# Tuning a nanobody against a ketosteroid isomerase-like protein

The target is a ketosteroid isomerase-like protein from Actinomycetes, possibly a single domain of it, and the binder is a 122-residue nanobody. All structures here are models, and every effect on binding is a computed estimate that no experiment has checked.

Target sequence: MSGTLQDAFRDGDRMLIQSIYRGHIVGAPHSFAVPMATVLHLRGHRIVSDTDYYNLADLLRQSGLPPTWTPPKG

Starting nanobody: QVQLQESGGGLVQAGGSLRLSCAASGNTSSILDTGWYRQAPGKEREFVASIIRTVPYDYADSVKGRFTISRDNAKNTVYLQMNSLKPEDTAVYYCAVRRKVFGGSSSDYDYWGQGTQVTVSS

Predicted complex (target, then binder):
Amino acid sequence: MSGTLQDAFRDGDRMLIQSIYRGHIVGAPHSFAVPMATVLHLRGHRIVSDTDYYNLADLLRQSGLPPTWTPPKG
Amino acid sequence: QVQLQESGGGLVQAGGSLRLSCAASGNTSSILDTGWYRQAPGKEREFVASIIRTVPYDYADSVKGRFTISRDNAKNTVYLQMNSLKPEDTAVYYCAVRRKVFGGSSSDYDYWGQGTQVTVSS
């Protein structure tokens, strides 16, 4: 899985980053590229947390998978 | 793989200005943040400034109001504008990048440049 970072916006000790999250689910007919938002919590020049948000339904649709698809447990 | 090249260092009189450049090449699309660090002889490397995309997010107290970090995304280049330079700013200046790990976070800088010398005469 990879990504391309785009815009960033800051409010205090938090930052929102827009990116494109890219990948290919093993066994899926197609790859995906979906918008992603990342919320960072900053402390000085340190990043203390990093949370990614994206639309799973769009990811599955792009991948050619049903909306009820779940990863194999193993 | 990311390669970094600093430039723009030199000798300047106190009160003068310099602009450093950090040009990135290779796999640059996932660069999360870029930082400037400096190291004077016999001292530990110290943080100077940091930026995510085009948004500065920290400066060392010793440089606030004098130094400005910025980024030109089209050129994959980060700049450090250094104004009102003091002899205490004399050091080798390094840039470093950290990449976004999707599904996790980076803890330290992954790639460093070779450095550029800044010398401020009194």

Residues are numbered sequentially along each chain, not by an antibody scheme. The nanobody lies across the target's strands, with CDR1 on target Thr4 and Leu5. CDR2 covers target Ala8, Arg10 and Met15 and reaches the loop around His45, while CDR3 extends toward target Tyr21, Met36, Asp50 and Asp52. Each mutant is a nanobody built from the best design so far and compared with it.

## 1. D33L

Asp33 in CDR1 only grazes target Ile47. With leucine there, the nanobody is far less likely to bind, by the model, and no reliable pose emerges. So light a contact does not explain the loss, though the acidic side chain may support the nanobody's own structure.

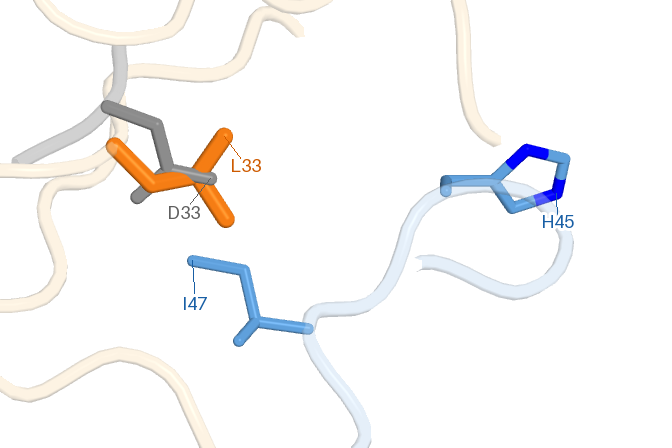
D33L near target His45 and Ile47, with the old side chain gray, the new one orange and target residues blue. Throughout, dashed lines are the polar contacts of just the one model drawn; a bond that most other predictions lack is treated as absent in the text.

## 2. V55W + D58Y + R98T

In CDR2, Val55 touches target Ala8, Arg10 and Met15, and Asp58 hydrogen-bonds to the backbone of target His45. Arg98 in CDR3 rests on target Ile47. The modelled interaction gets weaker. Trp55 misses Ala8, Tyr58 lacks the hydrogen bond, and Thr98 has no lasting contact. Any of these could contribute.

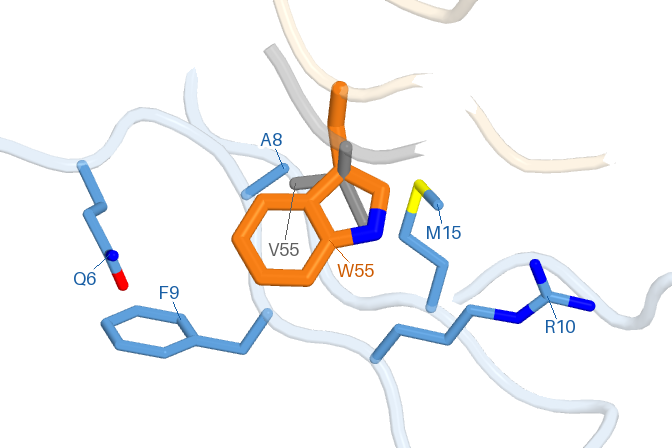
V55W beside target Ala8, Arg10 and Met15.

## 3. R53G + V55A + K100Y

Arg53 in CDR2 hydrogen-bonds to the backbone of target Leu5 and Gln6, near Val55's contact with target Ala8. Lys100 in CDR3 forms salt bridges with target Asp50 and Asp52. This mutant is predicted to bind worse. Gly53 and Ala55 lose touch with the target, Tyr100 reaches only target Gly3, and the pose shifts. Lost packing and lost charge pairing are both plausible causes.

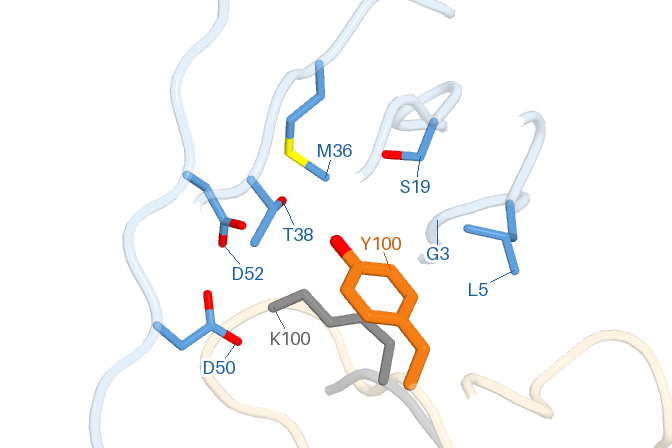
K100Y among target Gly3, Leu5, Asp50 and Asp52.

## 4. S30R + G104P

Ser30 in CDR1 brushes target Gly3 and Leu5, and Gly104 in CDR3 brushes target Asp50. The pair comes out far behind in the prediction, with no dependable pose. Arginine may be too bulky, or proline may restrict a backbone that needs glycine's freedom.

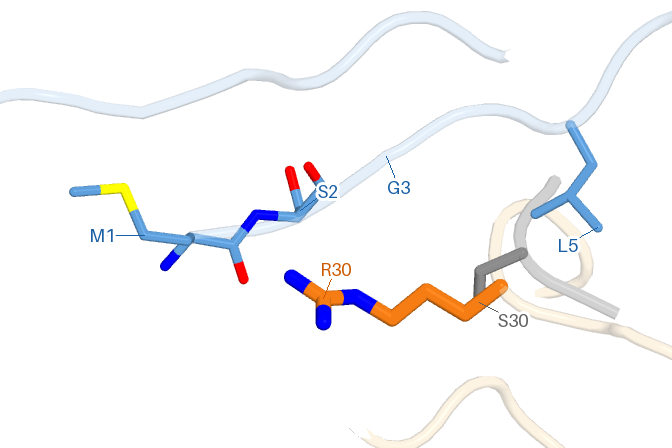
S30R, overlaid on the earlier pose, near target Gly3 and Leu5.

## 5. I52V

Ile52 in CDR2 lies against target Met15 and Ile17. The valine mutant scores below the best design so far. Val52 keeps only Met15, and CDR1 loses contacts with target Thr4, Leu5 and Ile47. New polar contacts from CDR3 do not compensate, which suggests that this hydrophobic patch needs the larger side chain.

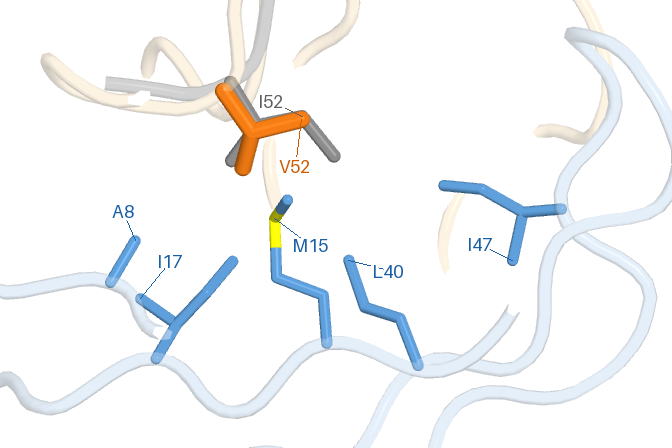
I52V facing target Met15, Ile17, Leu40 and Ile47.

## 6. S29D

Ser29 in CDR1 touches target Thr4 and shares a backbone hydrogen bond with target Leu5. Aspartate is predicted to bind better, and this mutant becomes the best design so far. The contacts are unchanged, so they do not account for the gain.

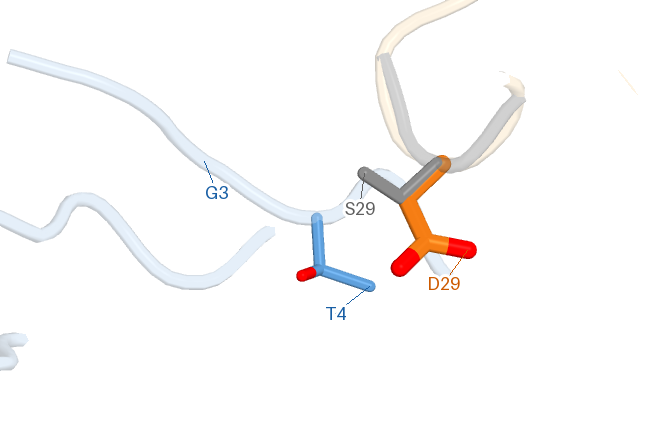
S29D next to target Gly3 and Thr4.

## 7. Y57F

Tyr57 in CDR2 touches target Leu42 and His45 and hydrogen-bonds to the His45 backbone, while its own backbone bonds to target Arg10. Removing the hydroxyl weakens the modelled interaction. Phe57 keeps the Arg10 bond and adds contacts with target Arg46 and Ile47, but loses the bond to His45, which may matter in this setting.

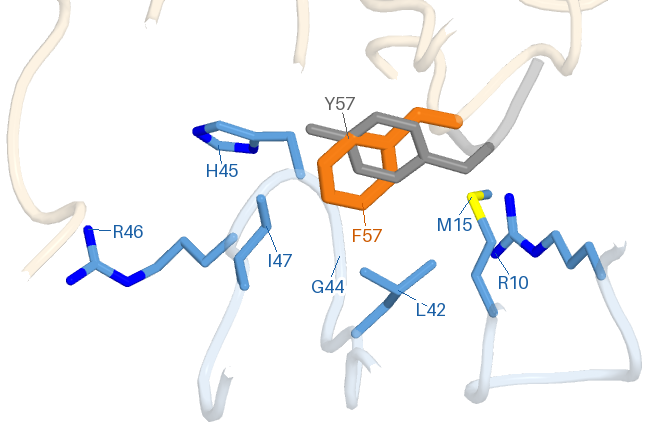
Y57F beside target Arg10, Leu42 and His45.

## 8. D29S + Y57F + G103P

Asp29 sits on target Thr4, Tyr57 bonds to target His45, and Gly103 in CDR3 skims target Tyr21 and Asp52. The mutant scores far below the best design so far. Pro103 meets target Tyr21 and Tyr54, but Ser29 loses the backbone bond to target Leu5 and Phe57 the bond to His45. The first two replacements each go in a direction already disfavored, so proline's own effect is unclear.

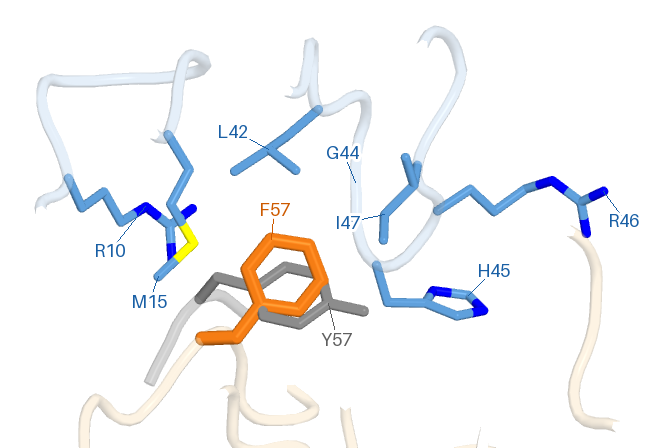
Y57F with target Arg10, Leu42 and His45.

## 9. V55W

Val55, which spans target Ala8, Arg10 and Met15, is now replaced alone. The model finds binding much less likely. Trp55 retains only Ala8, and the nanobody's nearby Ile52 and Arg53 also lose contacts. The large indole probably fits poorly where compact valine sits well.

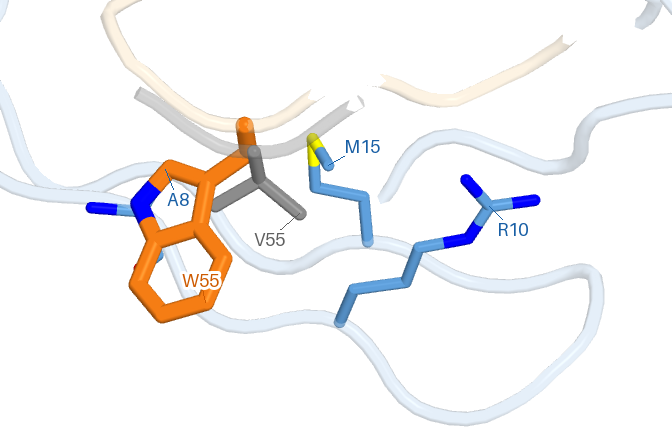
V55W against target Ala8, Arg10 and Met15.

## 10. D29S + Y57F

Asp29 touches target Thr4, and Tyr57 bonds to the backbone of target His45. Replacing both puts the mutant far behind in the prediction. Ser29 keeps its backbone bond and adds a bond to target Gly3, while Phe57 spreads along the target's His45 loop without bonding to it. Proline at 103 is thus not needed for a large drop like that of mutant 8.

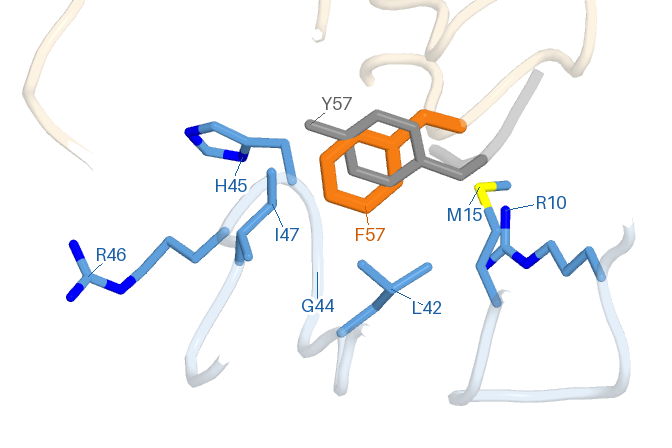
Y57F along target Leu42, Gly44, His45, Arg46 and Ile47.

## 11. R53M + D58S + G103P

Arg53 bonds to the backbone of target Leu5 and Gln6, Asp58 bonds to that of target His45, and Gly103 lightly meets target Tyr21 and Asp52. The modelled interaction gets stronger, and all three replacements are carried forward.

Met53 lies along target Leu5 through Ala8 and reaches Ile17, while Ser58 still touches His45. Pro103 nestles against target Tyr21, Met36 and Asp52, with a backbone hydrogen bond to Tyr21. The nanobody's Ile52 shifts from target Ile17 to Leu40 and Ile47. Broader nonpolar packing may outweigh the lost hydrogen bonds, though no single replacement can be credited.

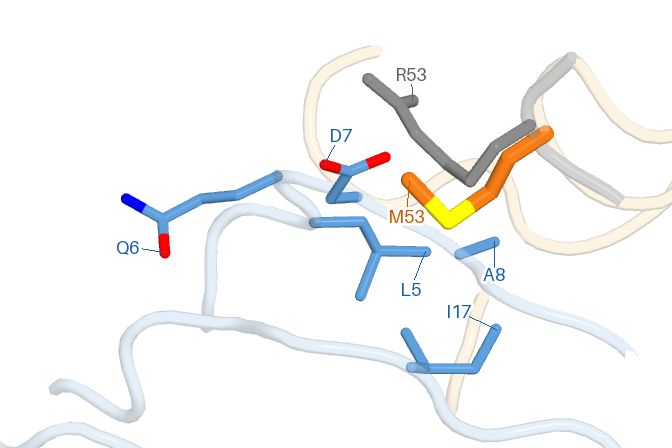
R53M alongside target Leu5, Gln6, Asp7, Ala8 and Ile17.

## 12. I52T + R98Y

Ile52 now contacts target Met15, Leu40 and Ile47, while Arg98 just reaches Ile47. This pair is predicted to bind much worse. Tyr98 gains a bond to the backbone of target His45, but Thr52 keeps only Met15, and the nanobody's Met53 and Val55 lose contacts. As with valine, a smaller residue at 52 may underfill the patch, although Tyr98 could share the blame.

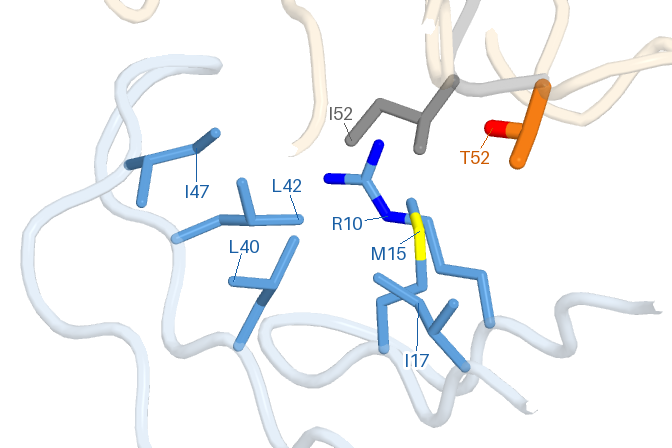
I52T near target Met15, Leu40 and Ile47.

## 13. D33E + Y57F

Asp33 grazes target Ile47, and Tyr57 now bonds to the backbone of target Gly44 and Arg46. The mutant comes out ahead in the prediction and becomes the best design so far. Glu33 stays acidic and lightly touches target His45 and Ile47. Phe57 gives up those bonds but lies against the same loop and keeps its backbone bond to target Arg10.

Y57F was unfavorable alone in an earlier design. Either Glu33 offsets its cost or the intervening replacements change what suits position 57, and the contacts do not settle which.

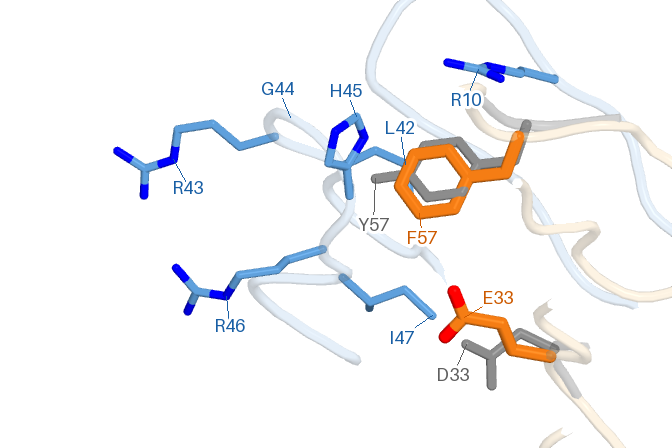
Y57F and D33E around target Leu42, His45, Arg46 and Ile47.

## 14. L32R + P103F

Leu32 in CDR1 rests on target Leu5 and Ile17, and Pro103 on target Tyr21, Met36 and Asp52. Binding becomes far less likely, by the model, and no trustworthy pose is found. A charge on a hydrophobic patch could be responsible, as could the loss of proline's shape in CDR3.

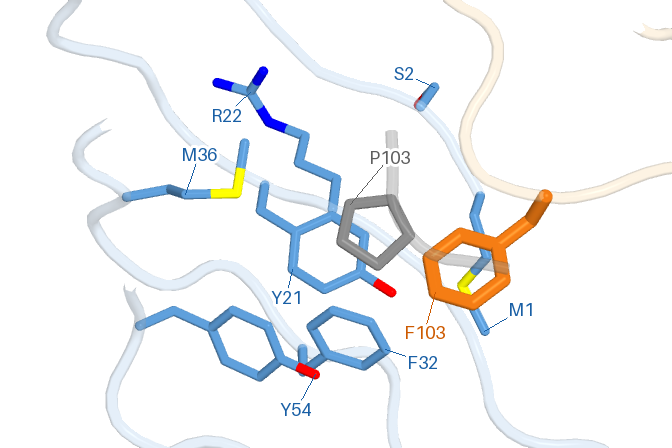
P103F, overlaid on the earlier pose, near target Tyr21, Met36 and Tyr54.

## 15. G104I

Gly104 makes only glancing contact with target Met1 and Tyr21. Isoleucine makes the modelled interaction much weaker. It finds no stable partner, the nanobody's Phe102 trades target Gly3 and Ser19 for Asp52, and its Asp29 leaves target Thr4. Together with mutant 4, this suggests that the loop needs a small, flexible residue here.

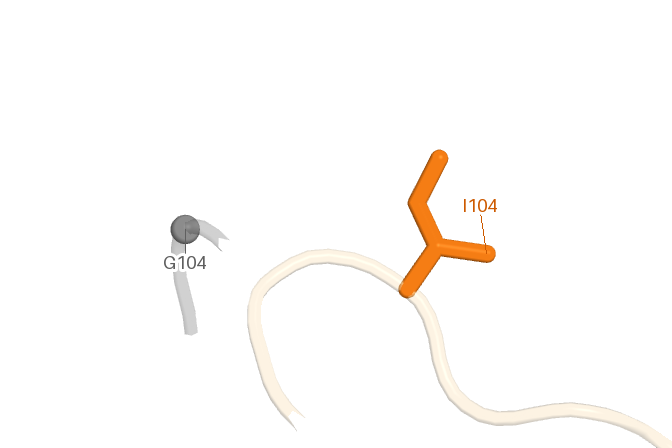
G104I with the old binder overlaid on the new pose, where no target residue is close enough to be drawn.

## 16. D29S + R99L

Asp29 holds target Thr4 and Leu5, while Arg99 in CDR3 has no persistent target contact. The mutant scores about level with the best design so far, which is retained. Ser29 makes the same contacts, and Leu99 stays off the target. Aspartate's earlier advantage may depend on context, or Leu99 may offset its loss.

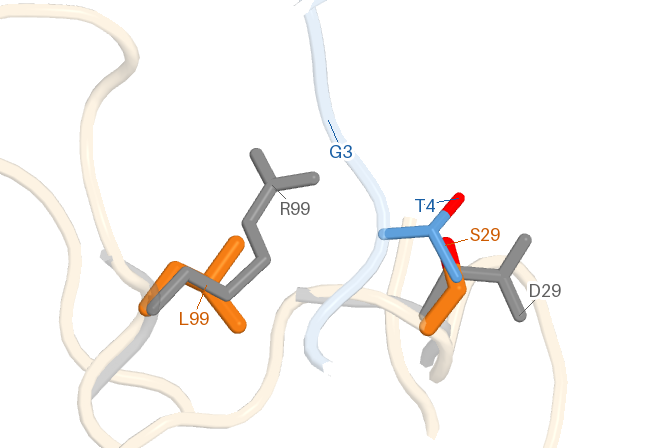
D29S and R99L, with target Gly3 and Thr4.

## The final design

Mutant 13 is the best overall, carrying S29D + D33E + R53M + Y57F + D58S + G103P. It is predicted to bind far better than the starting nanobody, and its interface is modelled with confidence.

Final nanobody: QVQLQESGGGLVQAGGSLRLSCAASGNTDSILETGWYRQAPGKEREFVASIIMTVPFSYADSVKGRFTISRDNAKNTVYLQMNSLKPEDTAVYYCAVRRKVFPGSSSDYDYWGQGTQVTVSS

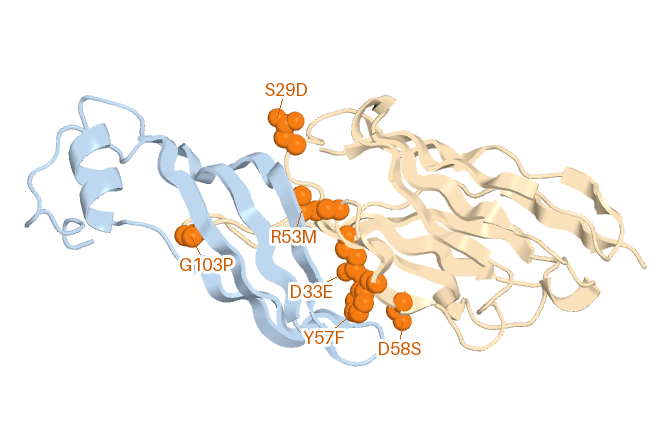
The final complex, with the target pale blue, the nanobody pale orange and the side chains that differ from the start as orange spheres.

## What this target wants

The predictions favor nonpolar coverage of the target's strands. Binder Leu32, Ile52 and Met53 together cover target Leu5, Met15, Ile17, Leu40 and Ile47, and compact Val55 fits by target Ala8 and Arg10. In CDR3, Phe102 and Pro103 cover target Tyr21 and Met36.

Polar contacts frame this core. Binder Lys100 pairs with target Asp50 and Asp52, and the binder's backbone bonds to target Leu5 at position 29 and to Arg10 at 56 and 57. The target's His45 loop takes an aromatic ring at 57, with tyrosine or phenylalanine preferred according to context, and a small polar residue at 58. An acidic side chain is favored at 33 and, in some settings, at 29.

The models argue against shrinking Ile52, placing tryptophan at 55, and putting leucine at 33 or isoleucine at 104. Arginine at 30 or 32 and the loss of Lys100 also look risky, though these appear only in combinations.